Interviewer: The target is an antibiotic biosynthesis monooxygenase from Sphingomonadales, possibly just one domain. Its site spans helices, strands and loops, mixing hydrophobic and charged side chains.

Target: MTLTRSYSLLAAPGKEAQLEEALGALAGALGKADGCKGTQILRNLDQPGHYRFMENWAGEASRTAAGRGVDKAIMDRLMSALAEPPGTENYDVMD

Starting antibody Fv: VH: QVQLVQSGPEVKKPGASVKVSCKASGYTSTLYRISWVRQAPGQGLEWLGWIDFKFKKANYAQKFQGRVTMTTDTSTSTASMELRSLRSDDTAVYYCARGPLGLDPAYAASPSDYIDPWGQGTLVTVSS VL: DIQMTQSPVSLSASVGDRVTITCRASQSIRDELNWYQQKPGRAPKLLIYYADALATGGPSRFSGRGSETEFSLTISSLQPEDFATYYCQQEDGTPSTFGQGTKLEIK

The two are predicted to dock like this:
Amino acid sequence: MTLTRSYSLLAAPGKEAQLEEALGALAGALGKADGCKGTQILRNLDQPGHYRFMENWAGEASRTAAGRGVDKAIMDRLMSALAEPPGTENYDVMD
Amino acid sequence: QVQLVQSGPEVKKPGASVKVSCKASGYTSTLYRISWVRQAPGQGLEWLGWIDFKFKKANYAQKFQGRVTMTTDTSTSTASMELRSLRSDDTAVYYCARGPLGLDPAYAASPSDYIDPWGQGTLVTVSS
Amino acid sequence: DIQMTQSPVSLSASVGDRVTITCRASQSIRDELNWYQQKPGRAPKLLIYYADALATGGPSRFSGRGSETEFSLTISSLQPEDFATYYCQQEDGTPSTFGQGTKLEIK
Repeated sequence: MTLTRSYSLLAAPGKEAQLEEALGALAGALGKADGCKGTQILRNLDQPGHYRFMENWAGEASRTAAGRGVDKAIMDRLMSALAEPPGTENYDVMD
Repeated sequence: QVQLVQSGPEVKKPGASVKVSCKASGYTSTLYRISWVRQAPGQGLEWLGWIDFKFKKANYAQKFQGRVTMTTDTSTSTASMELRSLRSDDTAVYYCARGPLGLDPAYAASPSDYIDPWGQGTLVTVSS
Repeated sequence: DIQMTQSPVSLSASVGDRVTITCRASQSIRDELNWYQQKPGRAPKLLIYYADALATGGPSRFSGRGSETEFSLTISSLQPEDFATYYCQQEDGTPSTFGQGTKLEIK
């Protein structure tokens, strides 16, 4: 099943550049993974400091396998830049 | 070496409260969470909730909402769980367990993120 | 709550046997399933995470399979230290829930 995973992210004050850099590194790592159909890093134009990271996968197995391969340093930098826990949503791709 | 050491056993009467603590050692980061799981005598495992050290956000199983409070003290690397209005069916061994704090559990980038430090367990006996 | 149903509830087997334990979820949990081993008087020990990933230091004779609602744990050749109770756990929904356990005993 084709899957889109969405993360809602709020940067801690002053950590916006760190979050953006970490998301770029994550996108780079995932883009090399089997079954990754692409990613998007979205900056919310209406709410400063708010971001969305979108992942497109051939299936859940591809996502979990790719996740195991992501360098822990990338995830640590990402998490340390957040003001609150990330939100998550999963979508079935209709088109 | 990462270890979780729990407080000693407790004997309580119905209606009382109990506080179980879980001290983490060997950690240098706050990027983890502590889950609380209990096991009644001869029974399976039941999840109560978790709390993280970074955001101090707790998530409780609805069954325990209103009766449980989970807290953290970063300066002592200690998580605590308080269960109130105790009943005899709350008699159980209570475990704390470490889990990674990440974007998603799928992003456990290293096998060490799933190193299995469970605390030794704390027996709580509720008897009239 | 997502119900996790293990089968069988108990199992007798001999050293060297191949055994398979199954776990069924009441709804899709994708791959968010863990397997634990527990010996009497001890805390559970993680064996498998995300349905099929072997935990660090886990013996290679343990393997996990499955996705969505149907999962299994296989021990390819039983050793004396493998006689224990095994639990599956889902982490997709809140609350996280465990199967009722499978007790593996020496025949």

How should I read the results?

Designer: Structures and binding outcomes alike are computed, not measured. HC and LC mark the antibody's heavy and light chains, each numbered sequentially, and unprefixed residues are the target's. Each design is compared with the working design, the best so far.

Interviewer: I'm worried HC Y107->V, A108->Q and A109->S might wreck binding. Should I be?

Designer: Yes, predicted binding falls sharply, with no reliable pose. HC Y107, in CDR-H3, normally nestles among Y7, L26, L30, G67, V70 and M75 and hydrogen-bonds to E55. Valine lacks its reach and hydroxyl, a likely cause since the alanines contribute little contact.

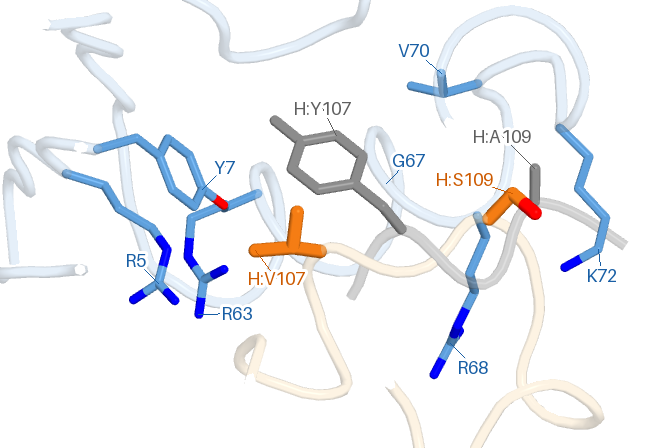
HC Y107->V and A109->S near target Y7, G67 and V70, with old side chains gray, new ones orange and target residues blue. Throughout, dashed lines are the polar contacts of just the one model drawn; a bond that most other predictions lack is treated as absent in the text.

Interviewer: I'm considering ordering LC E32->F with D52->S. Better or worse?

Designer: Better, by prediction, so this becomes the working design. In CDR-L1, LC F32 rests against T64, where glutamate had no lasting contact. LC S52 gives up a salt bridge to R68, but LC D31 forms one, and LC Y50 leaves T64. The new ring may help, though neither mutation is isolated.

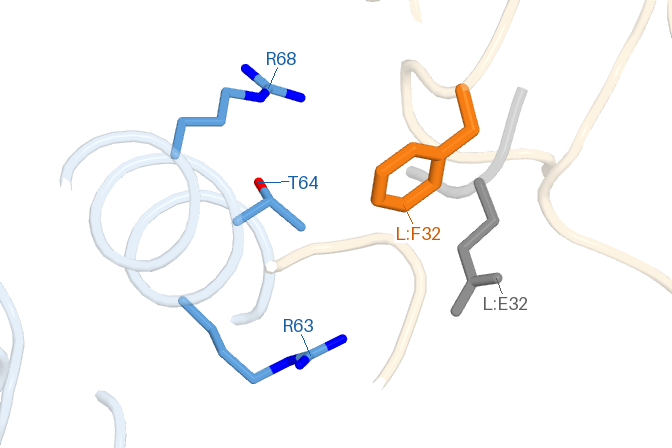
LC E32->F near target R63, T64 and R68.

Interviewer: True or false: HC F55->Y with A106->Y weakens binding.

Designer: True, it's predicted to weaken. In CDR-H2, HC Y55 keeps phenylalanine's contacts with M79 and L82 through P85, adding a hydrogen bond to M79's backbone. But HC Y106 loses alanine's T64 contact and backbone hydrogen bond to R68, and LC F32 leaves T64 too. Tyrosine may be too bulky at HC 106.

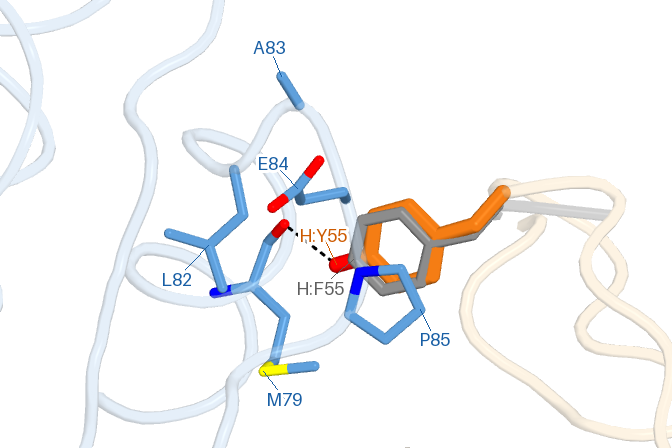
HC F55->Y beside target M79 and L82 through P85.

Interviewer: How is binding affected by HC K54->I, F55->L and Y107->N, plus LC Y50->E?

Designer: Very negatively in the prediction, which finds no dependable pose. The mutations remove the lysine that bonds to S80's backbone and three contacting rings, including LC Y50 against R68. Any of those losses could matter.

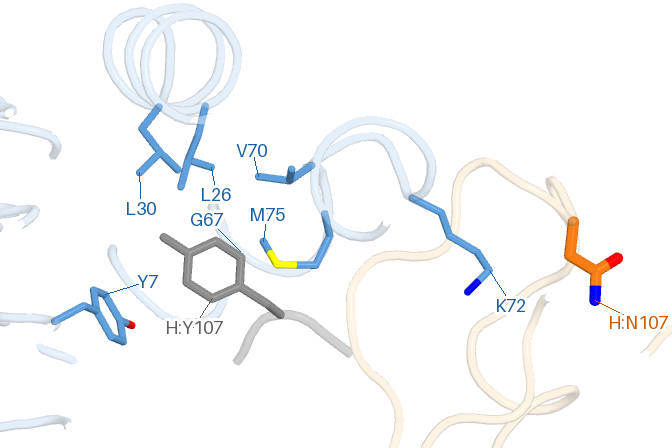
HC Y107->N laid onto the earlier pose, near target Y7, L26, L30 and M75.

Interviewer: Should I worry about HC K54->I, G102->F, Y107->I and A109->Y?

Designer: Yes, modelled binding is far worse and the antibody shifts. HC I107 keeps only Y7 from tyrosine's pocket, HC I54 loses S80, and HC Y109 loses K72. HC F102 gains packing against M79 and P86, apparently too little to compensate.

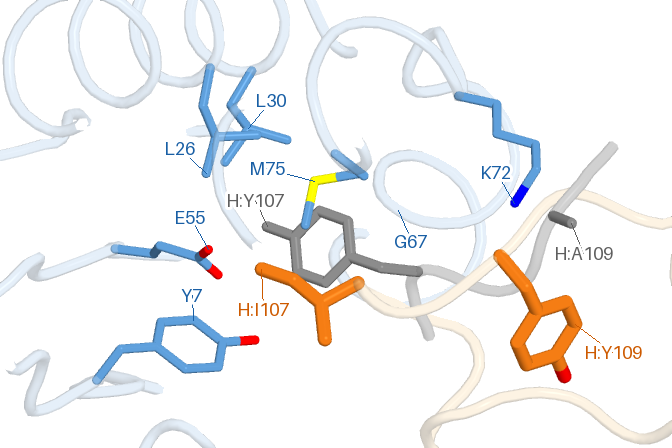
HC Y107->I and A109->Y with target Y7, E55, K72 and M75.

Interviewer: Would HC L103->R with D113->E be a better or worse order?

Designer: Much worse, computationally, and the pose moves. HC L103 lies against Y7, M75, L78, M79 and P86, while HC D113 pairs with K72. Neither replacement holds a contact, and HC D104 loses Y7. Arginine's charge probably suits that hydrophobic patch poorly.

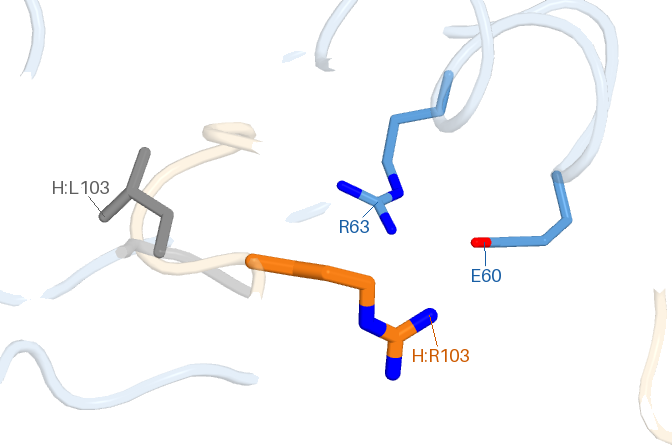
HC L103->R near target E60 and R63, with the old binder laid onto the new pose.

Interviewer: True or false: HC L101->V with D113->T makes a weaker binder.

Designer: True, as modelled. HC 101 only grazes the target either way, but uncharged HC T113 cannot keep the K72 salt bridge, which plausibly explains the drop. HC A106's backbone bond to R68 and HC K54's packing against S80 also go.

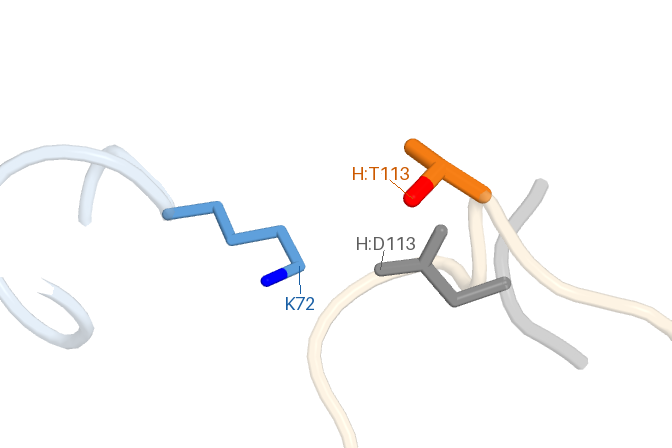
HC D113->T beside target K72.

Interviewer: What do LC R30->L, S52->D, A53->K and P95->T do to binding?

Designer: They improve it in the prediction, and all four enter the working design, restoring the original LC D52. LC L30 still touches E60, giving up arginine's salt bridge there but also its like-charge encounter with R63. Relieving that repulsion may help. The other three make no persistent contact, so their share is unclear.

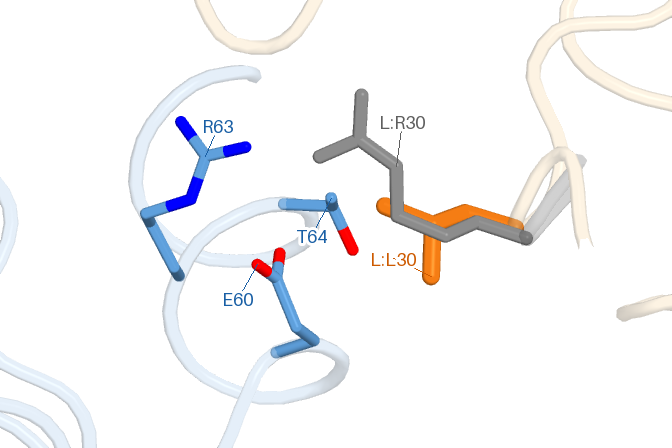
LC R30->L near target E60, R63 and T64.

Interviewer: Could HC F55->Y, L101->V, L103->M and Y107->H wreck binding?

Designer: Yes, a steep loss is predicted, without a trustworthy pose. Histidine is aromatic but shorter and more polar than tyrosine, so it may not span the pocket to E55. With HC F55 and L103 also changing on their hydrophobic patches, the blame stays uncertain.

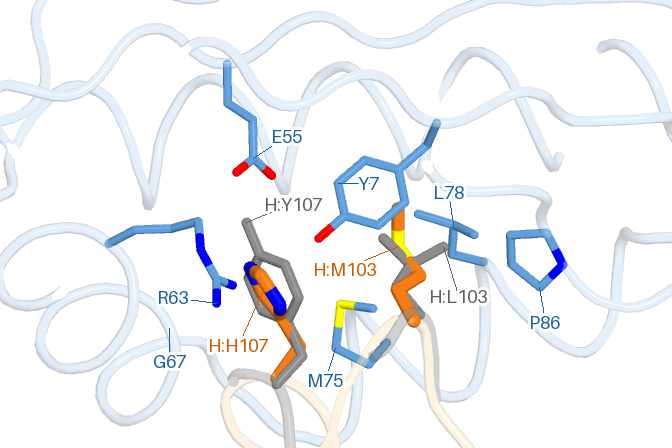
HC L103->M and Y107->H with target Y7, E55, M75 and L78.

Interviewer: Suppose I order HC F55->W, D104->T and Y107->D, plus LC Y50->M. Better or worse?

Designer: Far worse by prediction, and no convincing pose emerges. Threonine cannot replace HC D104's salt bridges to R5 and R63, and aspartate at HC 107 would bring negative charge toward E55. The rings contacting M79 and R68 change as well, so several causes are possible.

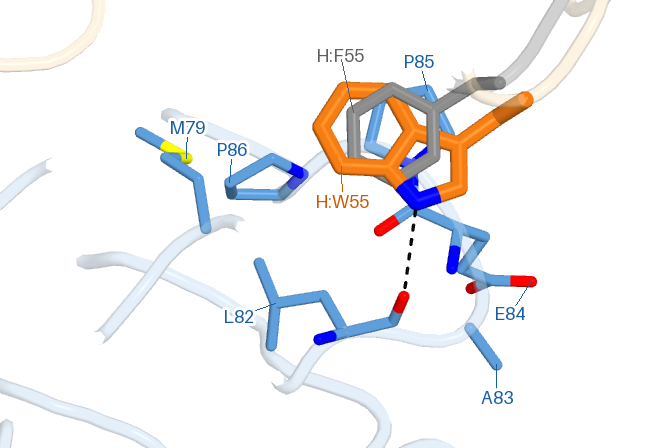
HC F55->W beside target M79 and L82 through P86.

Interviewer: True or false: HC F55->N with Y107->R weakens binding.

Designer: True, and the computed loss is large, with placement uncertain. Arginine could in principle pair with E55, but the surrounding pocket is mostly hydrophobic. Asparagine likewise offers M79 and P85 much less nonpolar surface than phenylalanine does.

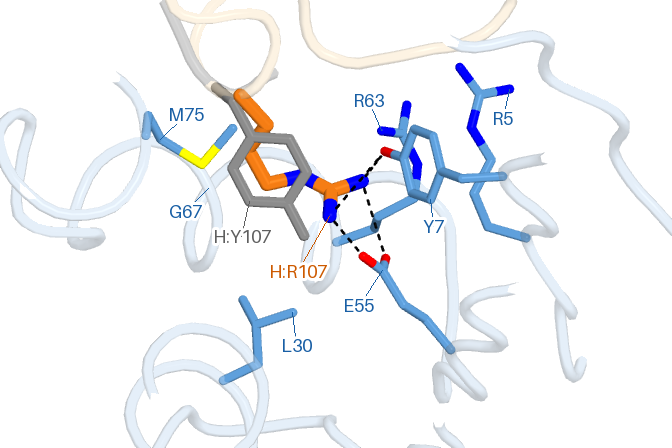
HC Y107->R among target Y7, L30, E55 and M75.

Interviewer: How does binding respond to HC F55->M, A106->Y, Y107->K and S110->D?

Designer: Very badly in the model, which cannot settle on a pose. Two contacting rings become flexible chains, tyrosine may crowd alanine's spot by T64, and the residue brushing K72 turns acidic. Losing HC Y107 is the thread shared with earlier large drops.

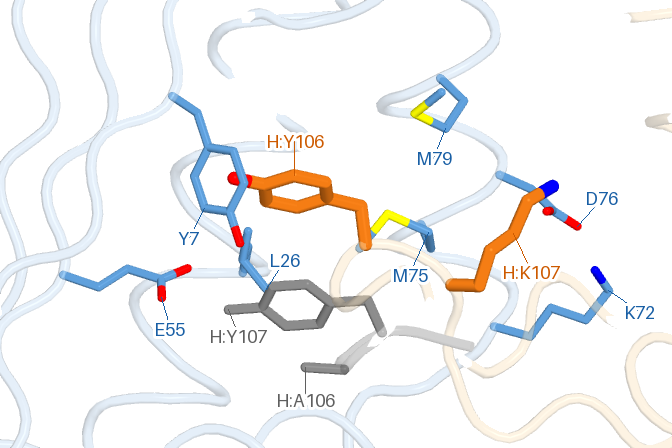
HC A106->Y and Y107->K laid onto the earlier pose, near target Y7, E55 and M75.

Interviewer: Should HC L101->H, L103->Q and A109->L, with LC F32->W, worry me?

Designer: Yes, binding is expected to be much weaker, in a shifted pose. HC H101 gains a hydrogen bond to D76, but polar HC Q103 leaves Y7, M75, L78 and M79, touching only P85 and P86. HC L109 loses K72, and LC W32 merely brushes T64. Vacating leucine's patch is probably costly.

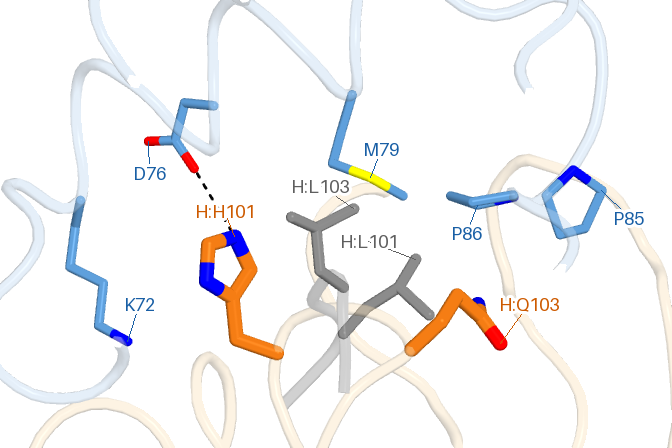
HC L103->Q and L101->H near target D76, P85 and P86, with the old binder laid onto the new pose.

Interviewer: If I order HC T30->N, A108->Y and P111->S, is that better or worse?

Designer: Better; predicted binding improves, and the working design takes all three. HC S111 lies against K72, where proline had no lasting contact. HC N30 and Y108 stay off the target, like their predecessors. Replacing proline might let CDR-H3 settle differently, but the contacts explain little.

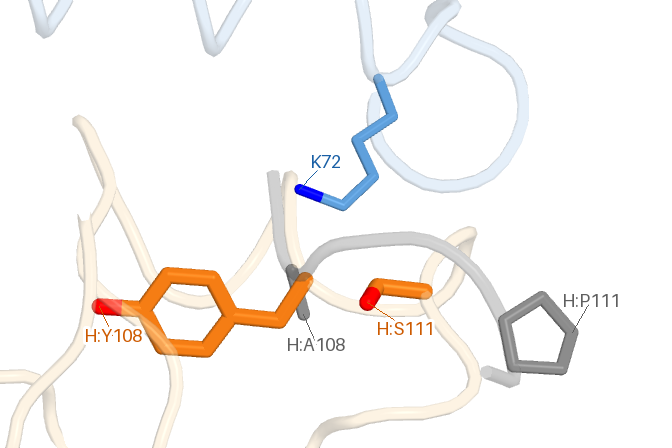
HC P111->S and A108->Y with target K72.

Interviewer: True or false: HC D104->S with LC Y50->E and D52->Y weakens binding.

Designer: True, greatly so in the prediction. HC S104 keeps the hydrogen bond to Y7 but loses the salt bridges to R5 and R63, and HC A106 leaves T64. LC E50 gains a salt bridge to R68, while LC Y52 stays clear. The charge at HC 104 seems hard to replace.

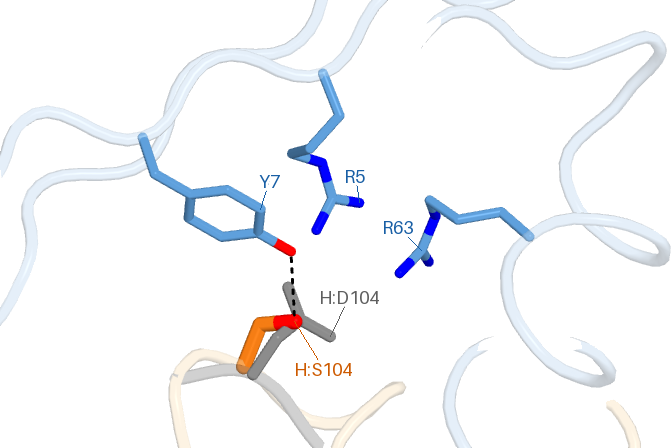
HC D104->S beside target R5, Y7 and R63.

Interviewer: How is binding affected by HC L101->I and G102->N, with LC Y50->F?

Designer: Negatively, as computed. HC I101 and N102 turn glancing contacts into packing against M79 and M75 respectively, and LC F50 keeps R68. That doesn't explain the drop, though the loop may need glycine's flexibility.

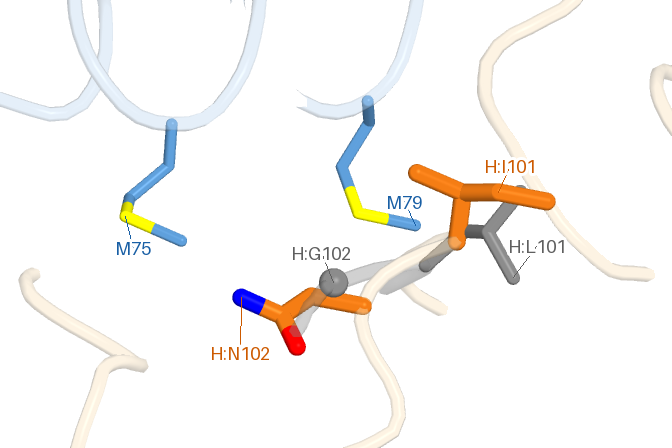
HC G102->N and L101->I near target M75 and M79.

Interviewer: Might HC K54->Q and L103->Y, with LC L30->R and D52->Q, hurt binding?

Designer: Yes, it's predicted to worsen. HC Q54 loses hydrogen bonds to the S80 and L82 backbones. HC Y103, perhaps too large, trades Y7, M75 and L78 for P85, and HC Y107 loses L26. LC R30 regains both the E60 salt bridge and the like-charge encounter with R63, while LC Q52 makes no contact.

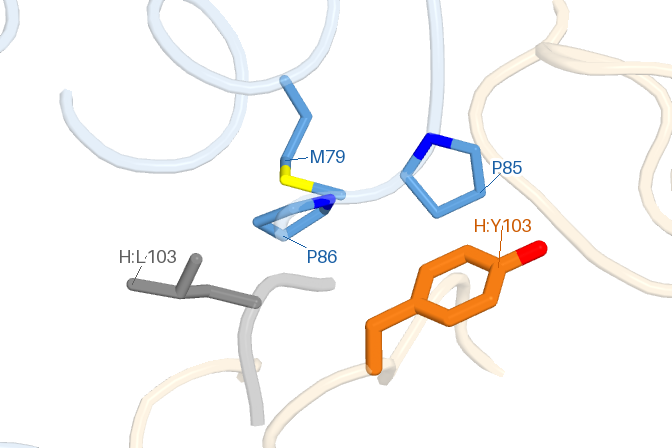
HC L103->Y near target M79, P85 and P86, with the old binder laid onto the new pose.

Interviewer: Which design comes out best overall?

Designer: The one carrying HC T30->N, A108->Y and P111->S with LC R30->L, E32->F, A53->K and P95->T. It's predicted to bind far better than the start, with a confidently modelled interface.

Final Fv: VH: QVQLVQSGPEVKKPGASVKVSCKASGYTSNLYRISWVRQAPGQGLEWLGWIDFKFKKANYAQKFQGRVTMTTDTSTSTASMELRSLRSDDTAVYYCARGPLGLDPAYYASSSDYIDPWGQGTLVTVSS VL: DIQMTQSPVSLSASVGDRVTITCRASQSILDFLNWYQQKPGRAPKLLIYYADKLATGGPSRFSGRGSETEFSLTISSLQPEDFATYYCQQEDGTTSTFGQGTKLEIK

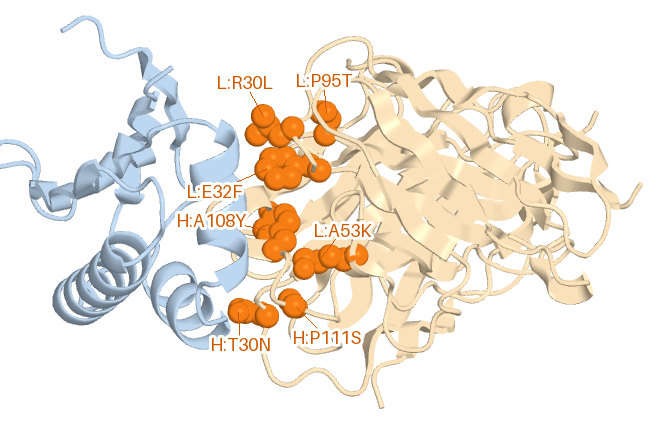
The final complex, target pale blue and binder pale orange, with side chains that differ from the start as orange spheres.

Interviewer: So what does this target want from a binder?

Designer: The predictions favor a CDR-H3 core with tyrosine at HC 107, filling the hydrophobic pocket and reaching E55, leucine at HC 103 against M75 and L78, and aspartate at HC 104 between R5 and R63. Around it they favor small HC A106, HC F55 over M79 and P85, HC K54 at the S80 backbone, and HC D113 and S111 near K72. On the light chain, they favor uncharged LC L30 near R63, LC F32 on T64, and LC D31 and Y50 at R68.

Mutations always come in groups here, so individual roles are inferences. Still, the predicted gains all come from designs that alter the rim and keep the core. The predictions argue against replacing HC Y107, putting polar or bulky residues at HC 103, or neutralizing HC D104, even when a new contact appears elsewhere.